User: An arginine on a target helix sits between the heavy and light chains of this antibody Fv. The target is N-(5'-phosphoribosyl)anthranilate isomerase from Rhodobacterales. What does the site look like?

Target: MRLDRKAILSPCQTQWLDQVFSARAVAKGGVVRRAVRDTERMVGRAILASEVRRCGFHMVECGGQFIVICNDGEVQIVV

Starting Fv: VH: EVQLVQSGAEVKKPGESLKISCKASGYTFTDHYIGWVRQMPGKGLEWMGIIRPANLKARYSPSFQGQVTISADKSISTAYLQWSSLKASDTAMYYCARQRPPAPDNNYWGQGTLVTVSS VL: DIQMTQSPSSLSASVGDRVTITCQASQDVEIFLNWYQQKPGKAPKLLIYDATNLHTGVPSRFSGSGSGTDFTLTISSLQPEDIATYYCQQILIIYKQTFGQGTKVEIK

Structure prediction before any mutation:
């Protein structure tokens, strides 16, 4: 997934995105969950995925949720 | 107001160690990255590396990996750049700069620390 | 590594001239390119972020364009206070940043 053009975000959309990468979420390689529906409404999955990738983090979609893993270690799916 | 205040100018000899500092104020230190940038006399800007104070993890440009150490002390909101053995080619201006996590821009910079290494 | 090449390395122009500086990335950096202004003896100052967005407080005569590998900084009407060196910076991934070599702008 790649971003060719970034729409200008409103202050509300920017705040929503900033909260995903808050110091609390990042501090211990934390995990942040966001509903797919909310993500698409606020900024779209492309913008979120782009910012996750820029930080070297990971994002998976599971059960209607995006799960952002604020850790740059290798990901392995065990089950 | 956001400020990054760097330690004063240094005059050193080759082989000496050095640790310079960048003290942050006016914001929550753990909310942002701190990057380090070198500018050799008369030359352009070179990105050296970055640290995230929230987890204290540092990352380096390949050109600087193994050449310097970037660290931070959360209790005093200070980032550091450190050499174990300086070379004459380390003579340069060194800047620290704050970056935001989701939109990393370098809109807050320290005043710079001039390091002179000569025999 | 992603190399950033600016053109020209230096230029001299008159007050009121339109000035164009280009920056070329060796790989696709999408829109993740910033422009900085640096005056002698001072730290760099952000002008443009994410290729086209004017940073707060920057005069409207500055604009940025491009995406992918080719980017342009434009000063629509050069002013005496615009004498500086200008740098592009790619930040596709935050821990693999690269600056261009700089463009020195002078007044005739």
């Amino acid at each position: 997934m790649r971003l060719d053009r970034k729409a200008i975000l409103s202050p509300c959309q920017t705040q929503w995105l900033d909260q995903v990468f808050s110091a609390r979420a990042v501090a211990k390689g934390g995990v942040v969950r966001r509903a797919v529906r909310d993500t698409e409404r606020m900024v779209g999955r492309a913008i979120l995925a782009s910012e996750v990738r820029r930080c070297g983090f990971h994002m998976v979609e599971c059960g209607g949720q995006f799960i952002v893993i604020c850790n740059d270690g290798e990901v392995q799916i065990v089950v | 107001e956001v400020q990054l205040v760097q330690s004063g100018a240094e005059v050193k000899k080759p082989g000496e160690s050095l640790k310079i500092s960048c003290k942050a104020s006016g914001y929550t230190f753990t909310d942002h990255y701190i990057g380090w940038v070198r500018q050799m006399p008369g030359k352009g800007l070179e990105w050296m590396g970055i640290i995230r104070p929230a987890n204290l993890k540092a990352r380096y440009s390949p050109s600087f990996q193994g050449q310097v150490t970037i660290s931070a002390d959360k209790s005093i909101s200070t980032a550091y750049l450190q050499w174990s053995s300086l070379k004459a080619s380390d003579t340069a201006m060194y800047y620290c700069a704050r970056q935001r996590p989701p939109a990393p821009d370098n809109n807050y910079w320290g005043q710079g620390t001039l390091v002179t290494v000569s025999s | 590594d992603i190399q950033m090449t600016q053109s020209p390395s230096s230029l001299s122009a008159s007050v009121g001239d339109r000035v164009t500086i280009t920056c070329q990335a060796s790989q696709d950096v999408e829109i993740f390119l910033n422009w900085y202004q640096q005056k002698p003896g001072k730290a760099p100052k952000l002008l443009i972020y994410d290729a086209t967005n004017l940073h707060t407080g920057v005069p409207s005569r500055f604009s940025g364009s491009g995406s992918g590998t080719d980017f342009t900084l434009t000063i629509s009407s050069l002013q005496p206070e615009d004498i500086a060196t200008y740098y592009c910076q790619q930040i596709l991934i935050i821990y693999k940043q690269t600056f261009g070599q700089g463009t020195k702008v002078e007044i005739k």

Reply: That is Arg54, flanked by basic Arg2, Lys6 and Arg53 on the light-chain side. The heavy chain meets hydrophobic Leu17, Phe21 and Val26, plus acidic Asp18 and Asp72. None of these binders has been made or assayed; structures and outcomes alike are computed.

Numbering is sequential along each chain. Binder residues are marked heavy or light, and the rest are the target's. Each candidate is compared with the reference, the best design so far.

User: What do light E30R and F32Y do?

Reply: Predicted binding is weaker. Light Glu30 forms a salt bridge with Arg53, and light Phe32 rests against Leu3 and Arg54. The candidate has no reliable pose, but an arginine plausibly repels this basic patch.

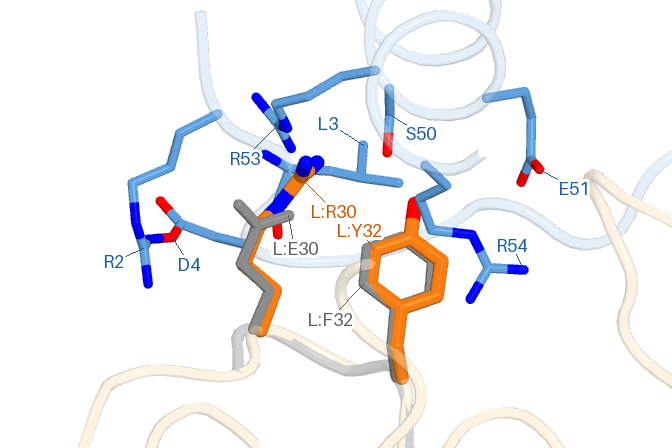
Light E30R and F32Y are overlaid on the reference pose, with old side chains gray, new ones orange and target residues, including Arg53 and Arg54, blue. These views use one predicted model apiece and draw its polar contacts as dashes; only those that persist from model to model count as bonds in the text.

User: And light E30F with F32Y?

Reply: A large predicted loss. Phenylalanine cannot pair with Arg53. With no dependable pose, why it fares worse than arginine alongside the same tyrosine is unexplained.

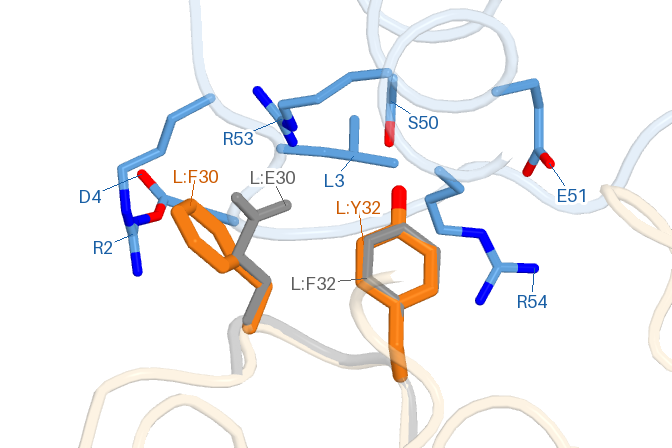
Light E30F and F32Y are overlaid on the reference pose near target Arg53 and Arg54.

User: What about heavy R59G and P102L?

Reply: Predicted affinity decreases sharply. Glycine cannot keep heavy Arg59's salt bridge to Asp72, and leucine may loosen the loop where heavy Pro102 meets Leu17, Asp18 and Phe21. The new geometry is uncertain.

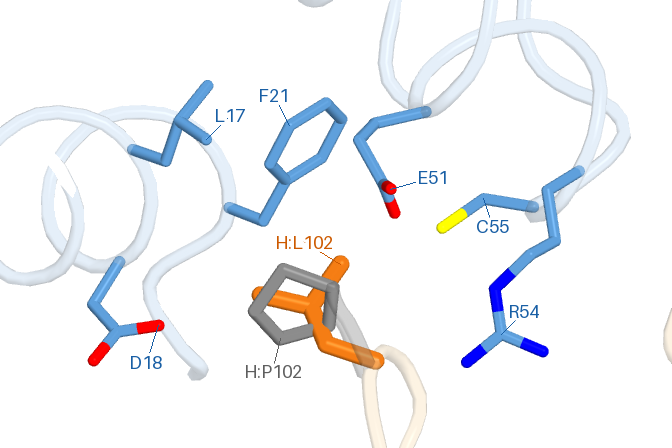
Heavy P102L appears with target Leu17, Asp18 and Phe21.

User: Heavy R52S, K57I and A103F?

Reply: This candidate is inferior by the score. Heavy Arg52 hydrogen-bonds to Phe21's backbone, heavy Lys57 pairs with Asp72, and heavy Ala103 grazes Glu51. Lost polar contacts or added bulk could be responsible; no clear pose emerges.

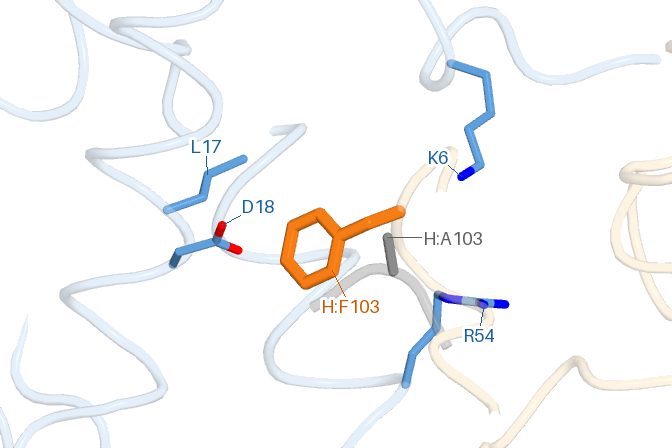
Heavy A103F appears with target Lys6, Leu17, Asp18 and Arg54.

User: How do heavy R100K and light Y95P fare?

Reply: Predicted binding is much weaker, with placement unresolved. Lysine keeps the charge but may not reproduce heavy Arg100's bridge to Asp18. Proline removes light Tyr95's ring from Gly56 and may distort the loop.

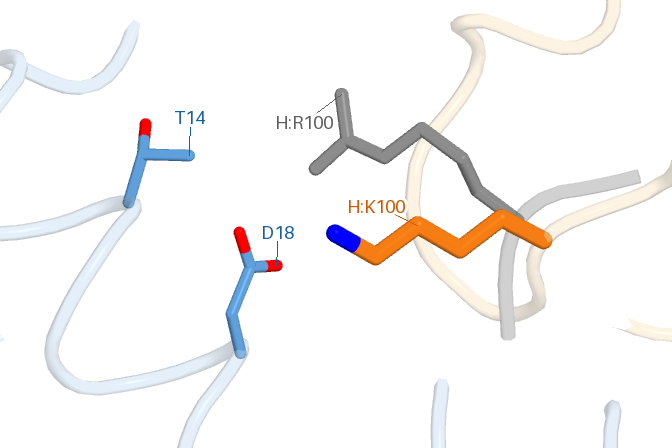
Heavy R100K is overlaid on the reference pose near target Thr14 and Asp18.

User: Heavy R100Y and P102A, with light Y95K?

Reply: They bring a large predicted loss. No trustworthy pose results, but the mutations remove Asp18's charged partner and probably reduce packing at Phe21 and Gly56.

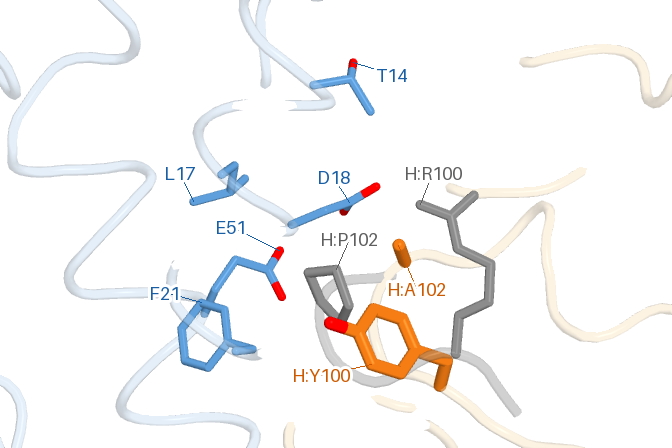
Heavy R100Y and P102A are overlaid on the reference pose near target Asp18 and Phe21.

User: Heavy P102T with light E30L?

Reply: Predicted affinity decreases steeply. Threonine lacks proline's rigid ring for the Leu17 and Phe21 patch, and leucine offers Arg53 no charge. Either could matter, since the binding geometry is unsettled.

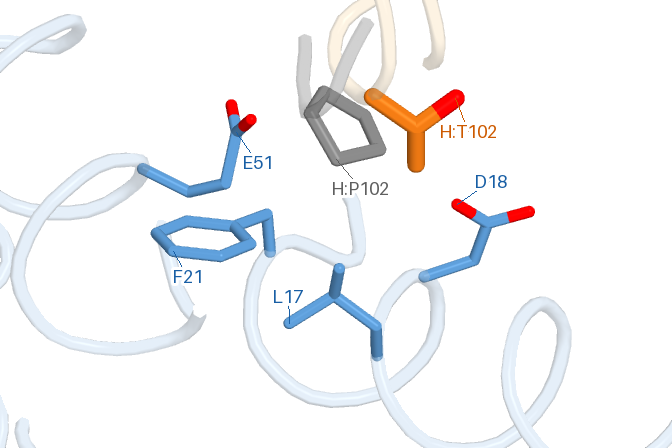
Heavy P102T is overlaid on the reference pose near target Leu17 and Phe21.

User: What happens with heavy Y33R and light E30W?

Reply: The candidate is far inferior by the score and cannot be placed reliably. Heavy Tyr33 brushes Cys55 and Phe57, a nonpolar spot that probably disfavors arginine, while tryptophan forfeits the Arg53 bridge.

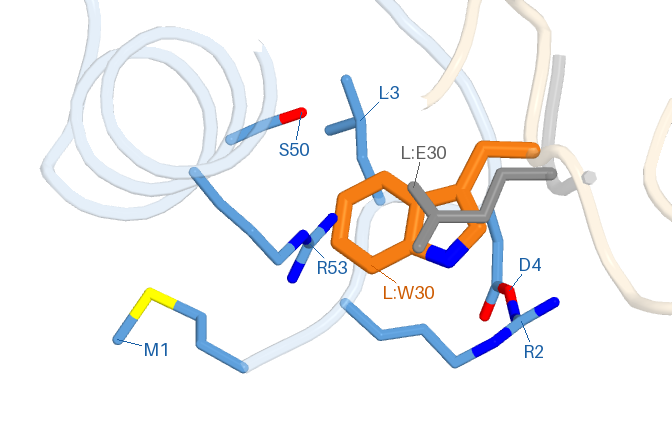
Light E30W is overlaid on the reference pose near target Arg2, Leu3 and Arg53.

User: Heavy R59Q and A103P?

Reply: A predicted loss. Glutamine lacks the charge that pairs with Asp72, and proline may constrain the loop near Glu51, though the pose is too uncertain to tell.

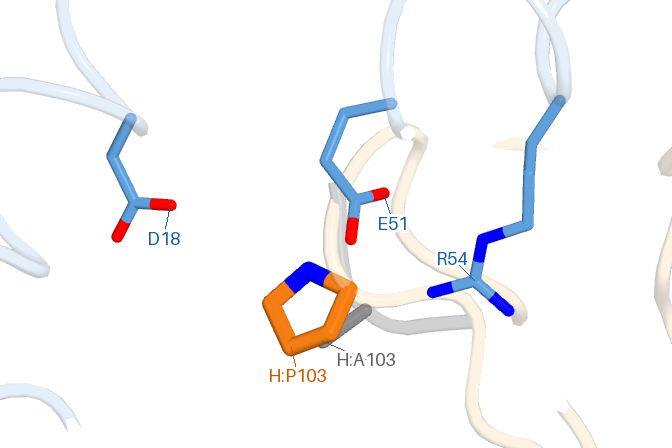
Heavy A103P appears with target Asp18, Glu51 and Arg54.

User: Heavy H32Y, with light I31W and L92Y?

Reply: Predicted affinity increases, and this candidate becomes the reference. Light Trp31 keeps isoleucine's contacts with Leu3, Arg5 and Lys6, trading Asp4 for Ile47 and Ser50. Where leucine only grazes Arg54, light Tyr92 lies against Arg53 and makes a backbone hydrogen bond with it. Heavy position 32 has no steady contact either way, so the light-chain aromatics probably help by covering more helix, though neither is isolated.

Nearby, light Glu30 swaps its hydrogen bond from Leu3 to Ser50, and light Ile91 loses its bond to Arg54. Heavy Arg52 gains one to Val26.

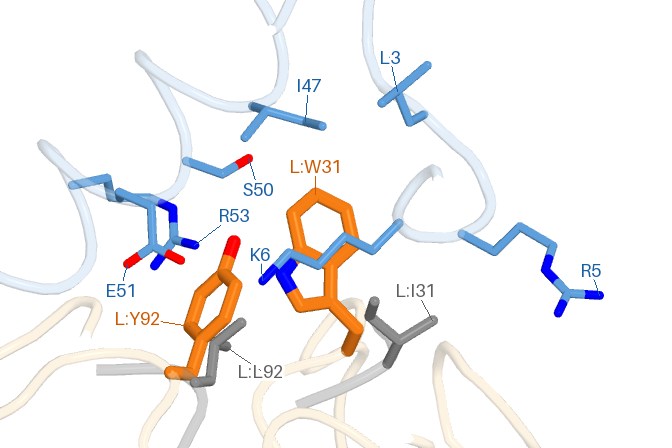
Light I31W and L92Y appear with target Leu3, Ile47, Ser50 and Arg53.

User: Heavy Y33F and R52D?

Reply: Predicted binding is far weaker, without a credible pose. In the reference, heavy Arg52 hydrogen-bonds to the backbones of Val26 and Cys70. Aspartate cannot donate those bonds, which probably matters more than losing heavy Tyr33's hydroxyl.

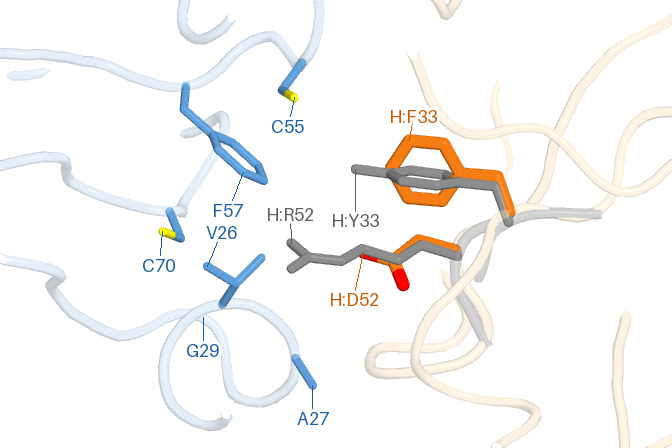
Heavy Y33F and R52D are overlaid on the reference pose near target Val26, Phe57 and Cys70.

User: What about heavy D31E and light D50E?

Reply: The pair is inferior by the score. Heavy Glu31 reaches Ala23, while light Glu50 keeps aspartate's bridges to Lys6 and Arg54 and its proximity to like-charged Glu51. These contacts do not explain the loss.

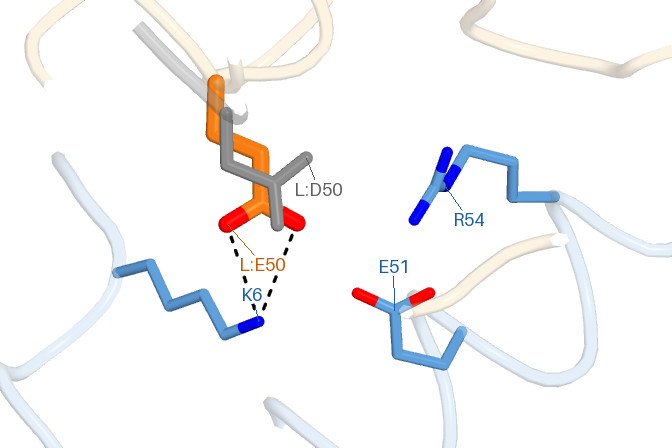
Light D50E appears with target Lys6, Glu51 and Arg54.

User: Heavy R52L and light Y92L?

Reply: Predicted affinity decreases. Heavy Leu52 merely skims Val26, losing arginine's backbone bonds and Phe57 packing, and light Leu92 gives up tyrosine's hold on Arg53. Both plausibly contribute.

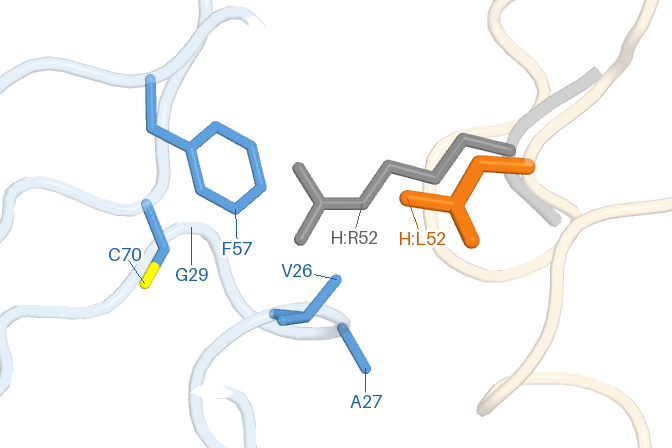
Heavy R52L appears with target Val26, Phe57 and Cys70.

User: Heavy Y33W and light I93S?

Reply: A predicted gain, so both mutations join the reference. Heavy Trp33 settles against Cys55 and Phe57, which tyrosine hardly reaches, suggesting that the larger ring fills this spot better. Light Ser93 remains peripheral. Elsewhere, light Asp50 loses its Arg54 bridge but packs against Lys6, and light Trp31 leaves Arg5.

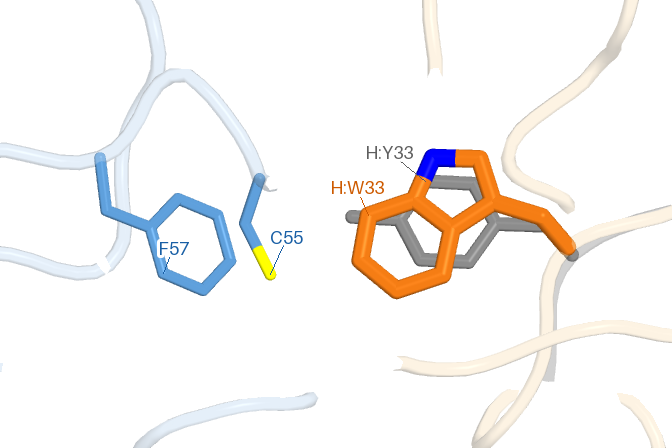
Heavy Y33W appears with target Cys55 and Phe57.

User: How do light E30F and F32Y fare on this reference?

Reply: They are far inferior by the score. Phenylalanine cannot replace light Glu30's bonds to Ser50 and Arg53, and a hydroxyl may crowd light Phe32's place against Ser50, Glu51 and Arg54. No firm pose confirms this.

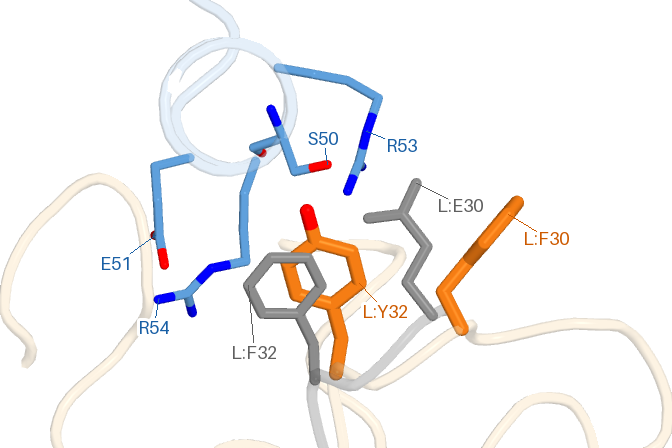
Light E30F and F32Y are overlaid on the reference pose near target Ser50, Glu51, Arg53 and Arg54.

User: Heavy P102V, with light D50N and S93A?

Reply: Predicted binding is weaker. Heavy Val102 keeps proline's contacts except Glu51, light Asn50 loses the Lys6 bridge, and light Ala93 stays marginal. Heavy Asp105's bridge to Arg54 also disappears, so reduced charge pairing is a likely cause.

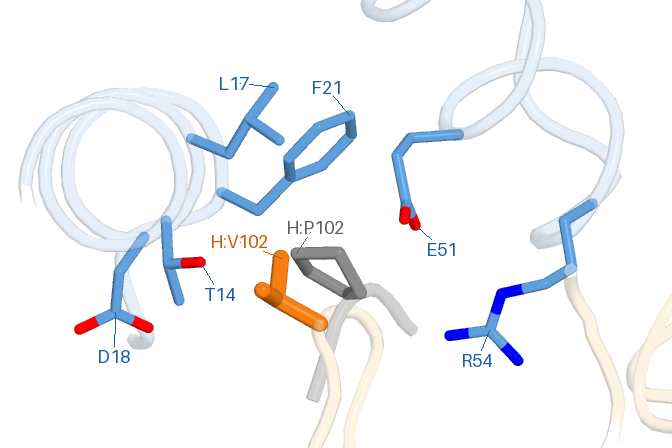
Heavy P102V appears with target Leu17, Asp18, Phe21 and Glu51.

User: Heavy D31Q and light I94F?

Reply: This candidate is superior by the score and becomes the reference. Where aspartate scarcely reaches Ala27, heavy Gln31 contacts it and hydrogen-bonds to Ser22's backbone. Light Phe94 retains the backbone bond to Arg54 and the Cys55 contact, adding packing against Arg54. Light Tyr95 also gains a bond to Cys55's backbone. Either mutation could drive the gain.

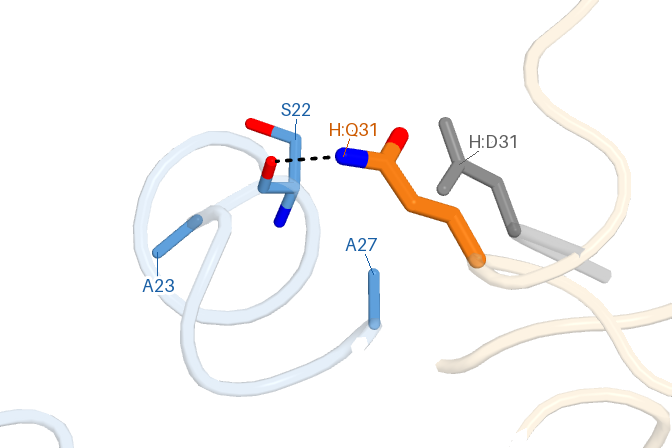
Heavy D31Q appears with target Ser22, Ala23 and Ala27.

User: Which design is best overall?

Reply: This reference, with much stronger predicted binding than the start and a confidently modelled interface. It carries heavy D31Q, H32Y and Y33W, and light I31W, L92Y, I93S and I94F.

Final Fv: VH: EVQLVQSGAEVKKPGESLKISCKASGYTFTQYWIGWVRQMPGKGLEWMGIIRPANLKARYSPSFQGQVTISADKSISTAYLQWSSLKASDTAMYYCARQRPPAPDNNYWGQGTLVTVSS VL: DIQMTQSPSSLSASVGDRVTITCQASQDVEWFLNWYQQKPGKAPKLLIYDATNLHTGVPSRFSGSGSGTDFTLTISSLQPEDIATYYCQQIYSFYKQTFGQGTKVEIK

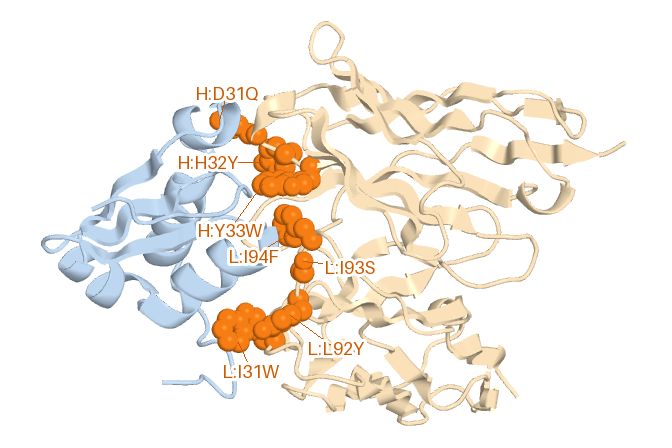
The final complex shows the target pale blue, the binder pale orange and the mutated side chains as orange spheres.

User: What does this target want from a binder?

Reply: The predictions favor matched charges: light Asp28, Glu30 and Asp50 facing Arg2, Arg53 and Lys6, respectively; heavy Asp105 facing Arg54; heavy Arg100 facing Asp18; and heavy Lys57 and Arg59 facing Asp72. They also favor hydrogen-bond donors for exposed backbone, heavy Arg52 and Gln31, and compact heavy Pro102 against Leu17 and Phe21.

Around these, large aromatics appear useful where smaller residues make limited contact: heavy Trp33 on Cys55 and Phe57, light Trp31 on Leu3 and Ile47, and light Tyr92 and Phe94 along the target's Arg53 and Arg54.

They disfavor trading salt bridges or backbone bonds for hydrophobic bulk, reversing charges, and adding or removing prolines in the contacting loops. Because every candidate combines mutations, these individual preferences remain inferences.